Interviewer: The target is a DUF2262 domain-containing protein from Chitinophaga lutea, with this sequence: MQIINKQMDGQVLKGEVLLPGRAQVIQVAFEPDEEIQAPDDEFYAYLISRAAAFVASLSPEAEMAVKEQVSAEITDAAYSQDDEAPIGDAYAQLRDDLQLQQISFFPDDMVWTYSAGTIFAGNIISVQIGYDLEIIEVMVLD

The starting design is a 73-residue helical minibinder: SEEEYLEFRVRFAKKLVEKLQGYMSDEKFDKLMSLLDAAETDEEKNRVLRLLRDFIRENPSALADFRRDRRNQ

Backbone model:
């Protein structure tokens, strides 16, 4: 895995990576969780190694499956307790509106950051997700 | 439509605030939920969404605690 434009920003190692099947790089970050108070070079080397193994196995089909599940979780959360149907074809509209911007790698999970410029303009969709691609939590942040 | 998108965002925000109940004061939770339930105009909806944004920005430890607890389940 080639990481371009590596820069340390505080305790966050930032860079850019080209995912399989993409023409443009995405932003990546390598971060300690709260339990790591003094991350050293071995910590970042471990995290980069884990991220490299993950990226090597990540397919465009798996990325689309994550987008579909993120759209479903957001749409279901918004409409699950009402008899009212979601607006139009909200599942497909949100899925197509989601654009992956960044992956932050932590020791035990990741955070995937999407934009959704039509439906959630001015916000980001933050997806806490395991290395097995199981979604842990979806949030809308600024 | 922009009105429909804003309604969608408010609906999702209600569910997020419910999940964050243990990570804010009871007073803050009650205020946010009351405002989310009462918001009808675009201005009211945008105002409560900004309040939620500001809570998250001002309380980064609450978000970190929430993510840690979710990871350990």
């Amino acid at each position: 895995m080639q990481i371009i434009n590596k820069q340390m920003d505080g305790q966050v190692l930032k860079g850019e990576v080209l995912l399989p099947g993409r023409a443009q790089v995405i932003q990546v970050a390598f971060e300690p969780d709260e339990e790591i108070q003094a991350p050293d070079d071995e910590f970042y080397a471990y995290l980069i190694s884990r991220a490299a193994a993950f990226v090597a196995s990540l397919s465009p089909e798996a990325e689309m499956a994550v987008k579909e599940q993120v759209s479903a979780e957001i749409t279901d959360a918004a409409y699950s307790q009402d008899d009212e149907a979601p607006i139009g074809d909200a599942y497909a509209q949100l899925r197509d509106d989601l654009q992956l911007q960044q992956i932050s790698f932590f020791p035990d999970d990741m955070v995937w950051t999407y934009s959704a410029g039509t439906i959630f303009a001015g916000n980001i969709i933050s997806v806490q997700i395991g290395y097995d691609l199981e979604i842990i939590e979806v949030m809308v942040l600024d | 439509s922009e009105e429909e998108y804003l309604e969608f965002r408010v609906r999702f925000a209600k569910k997020l605030v419910e999940k964050l109940q243990g990570y804010m004061s009871d007073e803050k939770f009650d205020k946010l939920m009351s405002l989310l339930d009462a918001a009808e105009t675009d201005e009211e909806k945008n105002r409560v969404l900004r309040l939620l944004r500001d809570f998250i920005r001002e309380n980064p430890s609450a978000l970190a605690d929430f993510r840690r607890d979710r990871r350990n389940q």

Where do they meet?

Designer: The binder's first, third and fourth helices cover a site that includes the target's helix around Ala78, its strand from Ile136 to Leu141, and neighbouring acidic loops. Every structure and binding outcome here is computed, not measured.

Interviewer: The first candidate has phenylalanine in place of the binder's Tyr5, which rests against the target's Ile87, Thr118 and Ile119. Which way does predicted affinity move?

Designer: Sharply downward. The ring keeps Thr118 and Ile119 but leaves Ile87, and contacts shift as far away as the fourth helix. The missing hydroxyl may matter, though no hydrogen bond from it to the target explains the drop.

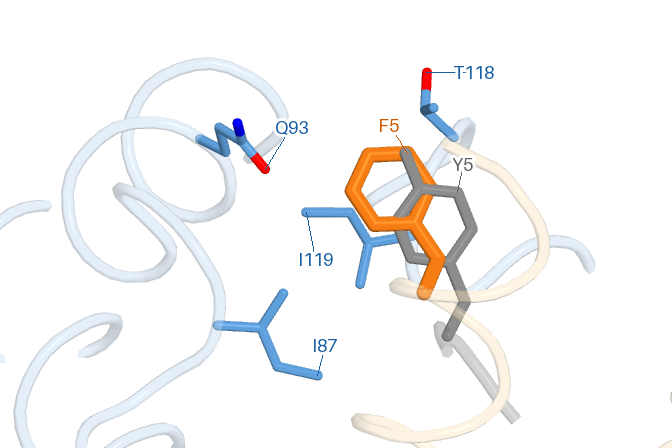
Phenylalanine (orange) in place of Tyr5 (gray), with the target's Ile87, Gln93, Thr118 and Ile119 in blue. In every panel, a dashed line is a polar contact in that particular model; the description keeps to bonds found in a majority of the models.

Interviewer: Is histidine in place of that same Tyr5 a predicted upgrade?

Designer: More of a sidegrade, so tyrosine stays. Histidine only grazes the target's Ile119, while the binder's Arg9 and Phe12 gain contacts. Losing Ile87 is evidently tolerable, and perhaps this position prefers a ring with a polar group.

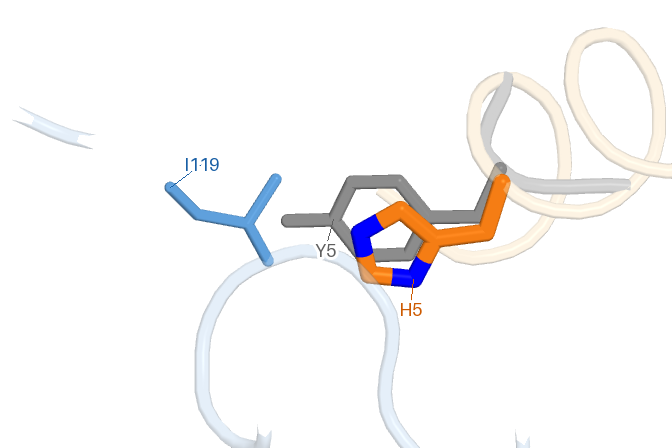
Histidine in place of Tyr5 near the target's Ile119, with the old binder overlaid on the new pose.

Interviewer: In the fourth helix, Arg67 hydrogen-bonds to the target's Ser126 and, through its backbone, to Gln128. What does tyrosine in its place do to the modelled strength of the complex?

Designer: Weakens it greatly, leaving no reliable pose. A rigid ring probably cannot reproduce the reach and hydrogen bonding of arginine.

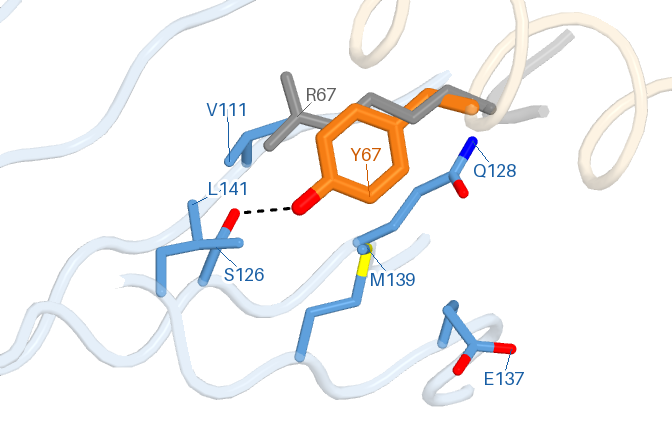
Tyrosine in place of Arg67, with target residues including Ser126 and Gln128.

Interviewer: The binder's Leu20 just brushes the target's Met139. What is the predicted verdict on phenylalanine there?

Designer: Very unfavourable, and again the binder cannot be placed with confidence. The larger ring may crowd the interface or the binder's own core. A light contact need not mean spare room.

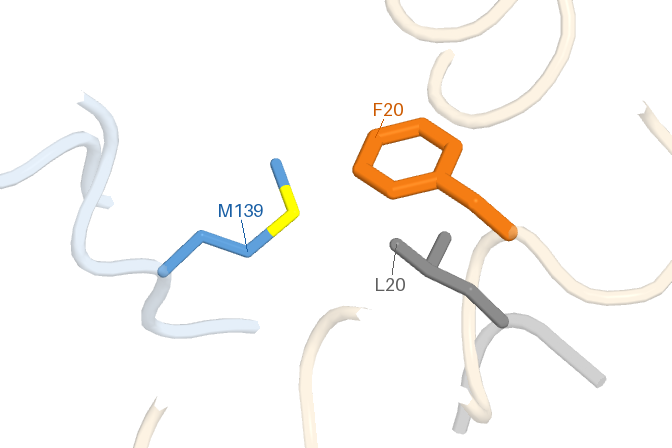
Phenylalanine in place of Leu20, beside the target's Met139.

Interviewer: The binder's Lys19 lies against the target's Glu137 and forms a salt bridge with it. With arginine in its place, is predicted binding better, worse or the same?

Designer: Worse, so lysine stays. Arginine keeps both the packing and the salt bridge, so the contacts don't account for the decline.

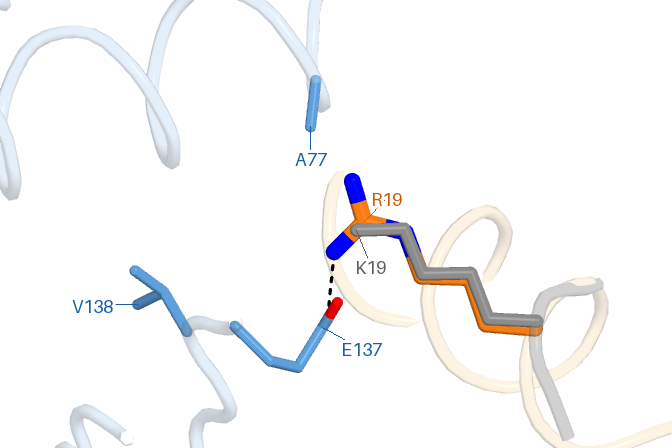
Arginine in place of Lys19, with the target's Ala77, Glu137 and Val138.

Interviewer: Does methionine in place of the binder's Glu4, which touches the target's Ile87, enhance predicted affinity?

Designer: No, it is comparable, and is not kept. Methionine leaves Ile87 and barely reaches Tyr79, while neighbouring binder residues trade some contacts for others. This end of the helix seems too peripheral for a greasier side chain to help.

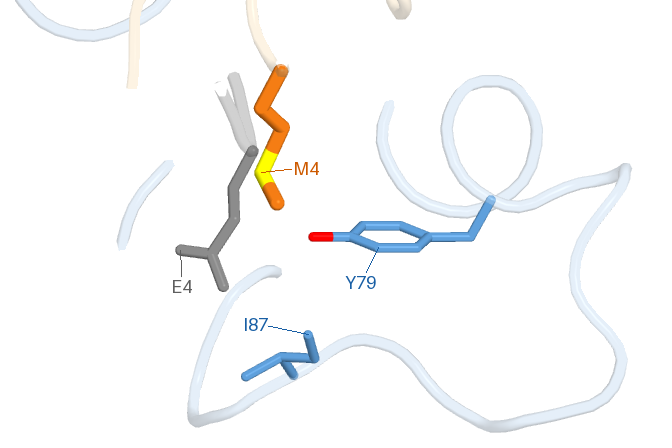
Methionine in place of Glu4, with the target's Tyr79 and Ile87.

Interviewer: The binder's Leu16 sits on the target's Met139. Where does predicted affinity go with valine in its place?

Designer: Steeply down. Valine hardly reaches Met139, and the binder's Phe12 and Ile56 lose packing along the same target strand. It is probably too short, and its branching near the backbone also suits helices less well.

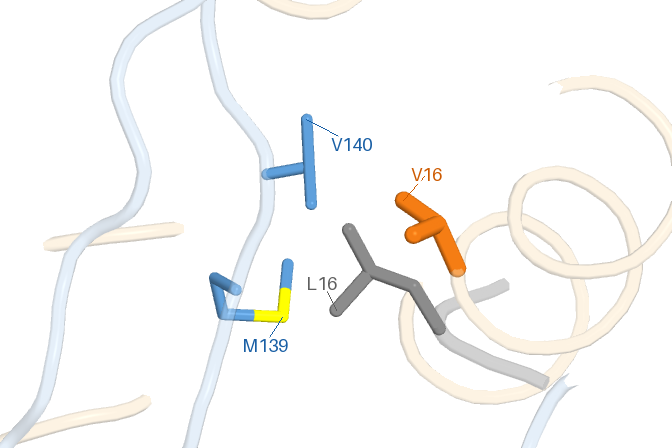
Valine in place of Leu16, with the target's Met139 and Val140.

Interviewer: In the third helix, Ile56 leans on the target's Leu141. Is glutamine in its place expected to be an upgrade?

Designer: Yes, and this becomes the working design. Glutamine still packs against Leu141 and adds a hydrogen bond to the backbone of Val140, although the binder's Phe12 loses Met139. The likely benefit is that an amide can satisfy an exposed backbone group on the strand, which isoleucine cannot.

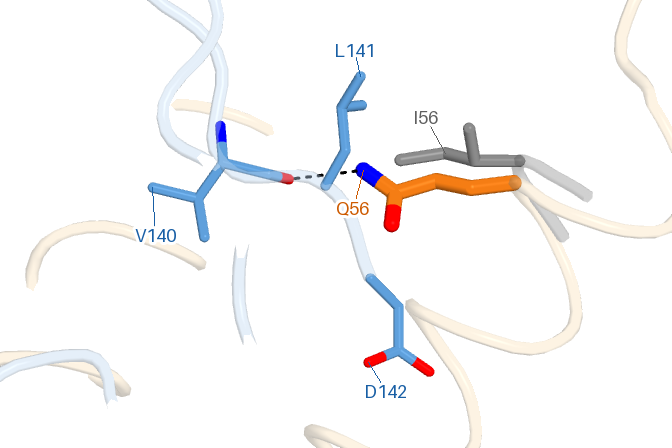
Glutamine in place of Ile56, with the target's Val140, Leu141 and Asp142.

Interviewer: The binder's Leu63 now only skims the target's Met139 and Leu141. How does glutamine there affect the predicted strength of the complex?

Designer: It weakens it greatly. Gln63 packs on Leu141 and hydrogen-bonds to the backbone of Asp142, but the binder's Gln56 loses Leu141 and its Arg11 loses a bond to Ala78. In this setting, the new bond may come at the price of the wider fit.

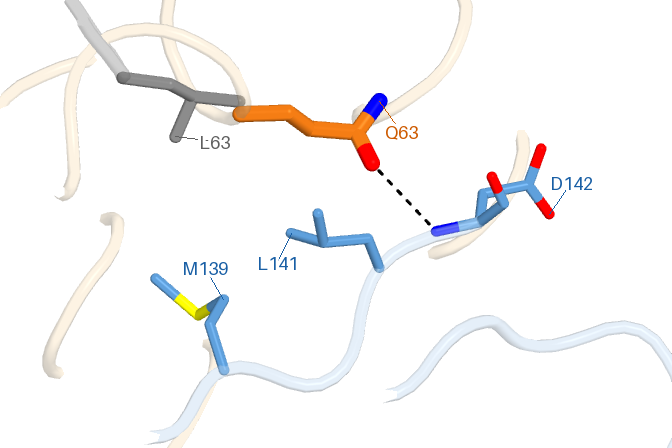
Glutamine in place of Leu63, with the target's Met139, Leu141 and Asp142.

Interviewer: Lys19 still pairs with the target's Glu137. What verdict do the predictions give arginine in its place, with Gln56 present?

Designer: Neutral, so lysine remains. The salt bridge survives, but the packing on Glu137 goes, as does the bond from the binder's Arg70 to the Ile136 backbone. In neither setting does the bulkier positive group offer an advantage.

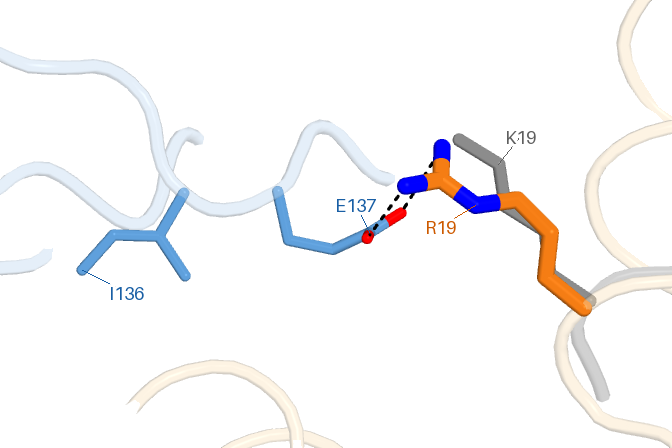
Arginine in place of Lys19, with the target's Ile136 and Glu137.

Interviewer: Next come leucine in place of Phe8 and aspartate in place of Arg53, together. Phe8 contacts the target's Ile74, Thr75, Ala78, Tyr79, Leu94 and Ile119, and Arg53 forms a salt bridge with its Asp142. Is predicted binding better, worse or the same as for the working design?

Designer: Better, and both are carried forward. Leu8 keeps only Tyr79. Asp53 sits near the like-charged Asp142, but hydrogen-bonds to the target's Asn123, as the binder's Arg9 now does too. Those bonds may outweigh the lost packing and salt bridge, though neither substitution can be credited alone.

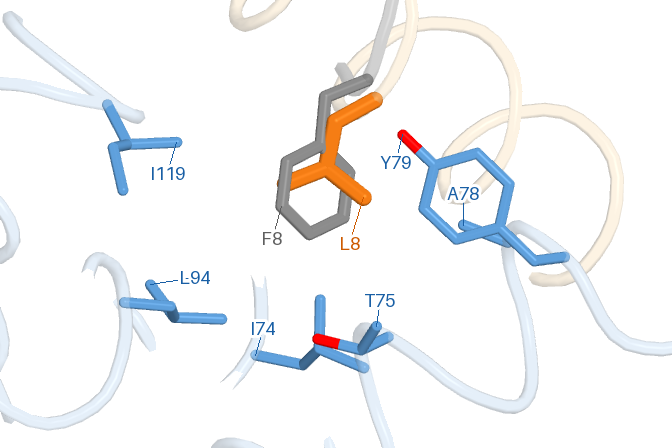
Leucine in place of Phe8, with target residues including Ile74, Ala78, Tyr79 and Ile119.

Interviewer: The binder's Phe66 lies across the target's Glu137 and Met139. Does tyrosine in its place show enhanced affinity in the predictions?

Designer: No, greatly diminished. Tyrosine keeps both contacts and hydrogen-bonds to Glu137, but the first helix rearranges, with Arg9 losing the target's Phe120 and Asn123. Accommodating the hydroxyl may shift the whole binder.

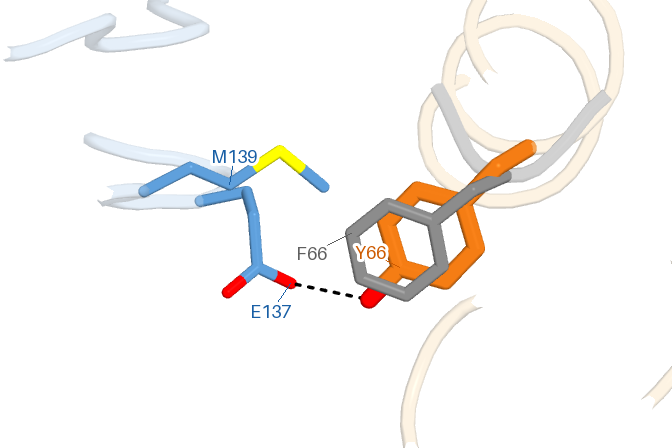
Tyrosine in place of Phe66, with the target's Glu137 and Met139.

Interviewer: The binder's Arg71 forms salt bridges with the target's Asp33 and Asp109. In which direction does glutamate there move predicted affinity?

Designer: Far downward, with no trustworthy pose. A negative charge facing those aspartates presumably turns attraction into repulsion.

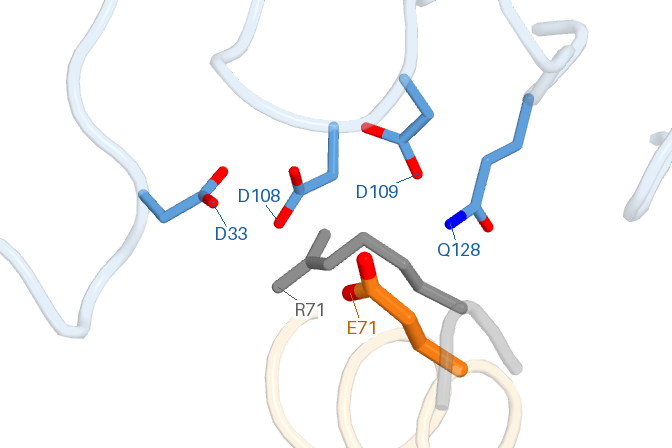
Glutamate in place of Arg71, overlaid on the earlier pose, with the target's Asp33, Asp108, Asp109 and Gln128.

Interviewer: Take leucine in place of Lys19 together with methionine in place of Arg67. The old residues engage the target's Glu137, and its Ser126 and Gln128, respectively. Is that a predicted upgrade?

Designer: No, a severe downgrade, without a dependable pose. Both positions lose their charge and side-chain hydrogen bonding, which plausibly explains it, but the blame cannot be divided.

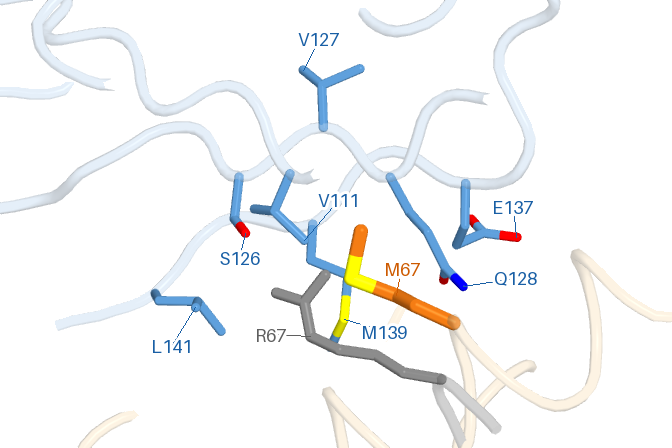
Methionine in place of Arg67, overlaid on the earlier pose, with target residues including Ser126, Gln128 and Glu137.

Interviewer: What does glutamine in place of Leu16, still resting on the target's Met139, do to the computed strength of the complex?

Designer: Strengthens it, and it joins the working design. Glutamine keeps Met139 and hydrogen-bonds to the backbone of Val140, while the binder's Leu20 settles against Met139. Unlike valine, it seems long enough to preserve the packing, and its amide gives the strand another polar partner.

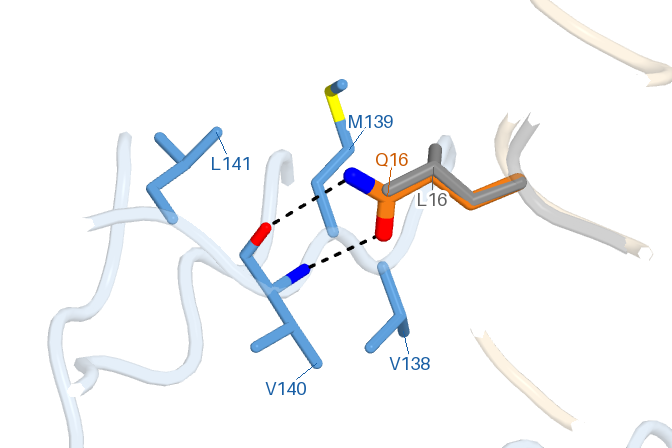
Glutamine in place of Leu16, with the target's Val138, Met139, Val140 and Leu141.

Interviewer: Now glutamine in place of Arg11, with methionine in place of Leu63. Arg11 packs on the target's Ala78 and Tyr79 and bonds to the Ala78 backbone, while Leu63 grazes Met139 and Leu141. What is the predicted verdict?

Designer: Unfavourable. Gln11 retains only the packing on Ala78, Met63 touches as lightly as leucine, and the binder's Arg67 loses its bond to Ser126. The shorter reach at position 11 is a plausible cause, but it is not isolated.

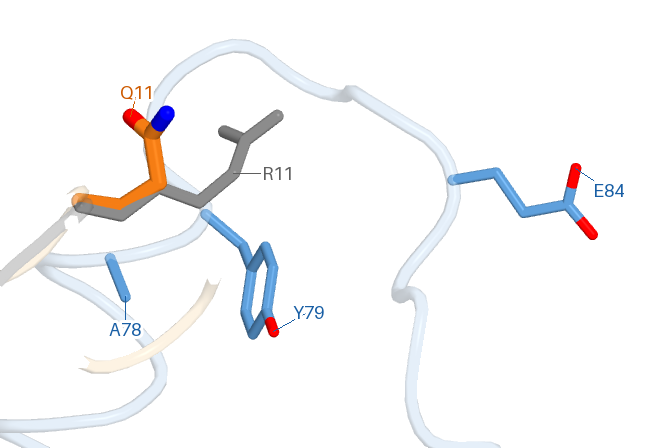
Glutamine in place of Arg11, with the target's Ala78, Tyr79 and Glu84.

Interviewer: With glutamine alone in place of that lightly touching Leu63, is predicted binding better, worse or the same as for the present working design?

Designer: The same, so leucine stays. This time Gln63 merely brushes the target's Met139 and Leu141, with no bond to Asp142 and little disturbance elsewhere. Its effect apparently depends on the surrounding residues.

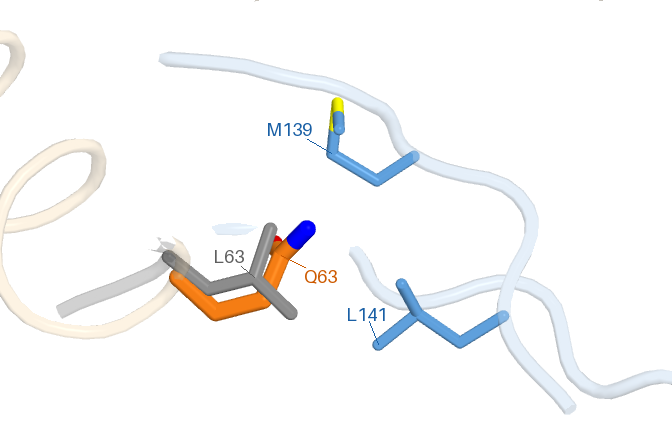
Glutamine in place of Leu63, with the target's Met139 and Leu141.

Interviewer: The binder's Arg9 packs on the target's Phe120 and hydrogen-bonds to Asn123. Does phenylalanine in its place enhance predicted affinity?

Designer: No, it diminishes it. The ring contacts Phe120, Ile125 and Val140, but neither it nor the binder's Asp53 bonds to Asn123, and Arg70 loses its bond to Ile136. The extra hydrophobic packing probably fails to repay those polar losses.

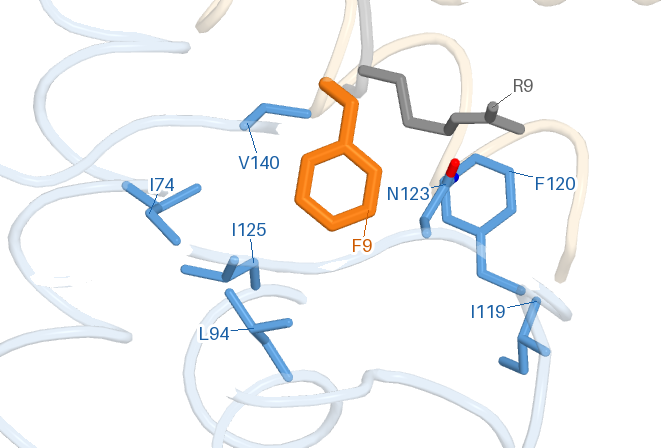
Phenylalanine in place of Arg9, with target residues including Phe120, Asn123, Ile125 and Val140.

Interviewer: Which design comes out best overall?

Designer: The one with leucine in place of Phe8, glutamine in place of Leu16, aspartate in place of Arg53 and glutamine in place of Ile56. It is predicted to bind far better than the start, with a confidently modelled interface.

Its sequence is: SEEEYLELRVRFAKKQVEKLQGYMSDEKFDKLMSLLDAAETDEEKNRVLRLLDDFQRENPSALADFRRDRRNQ

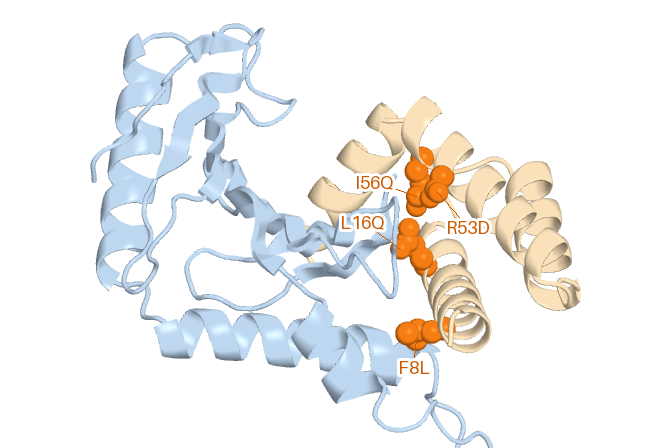
The final complex, with the target pale blue, the binder pale orange and the side chains that differ from the start as orange spheres.

Interviewer: So what does this target want from a binder?

Designer: The predictions favour side chains that pack along its Ile136 to Leu141 strand while satisfying the backbone, as the binder's Gln16 and Gln56 do at Val140. Around them sits hydrophobic packing from the binder's Phe12, Leu20 and Phe66, with Tyr5 against the target's Thr118 and Ile119.

They also favour long, positive side chains on the binder: Lys19 and Arg70 at Glu137, Arg71 at Asp109, Arg67 at Ser126, and Arg11 at the Ala78 backbone. The target's Asn123 seems to reward polar partners, here Arg9 and Asp53, the latter introduced only alongside Leu8.

On the binder, the predictions argue against a short side chain at 16, new aromatic rings at 9, 20 or 67, a negative charge at 71, and swapping phenylalanine and tyrosine at 5 or 66. An added hydrogen bond appears to help only when the rest of the interface stays largely in place.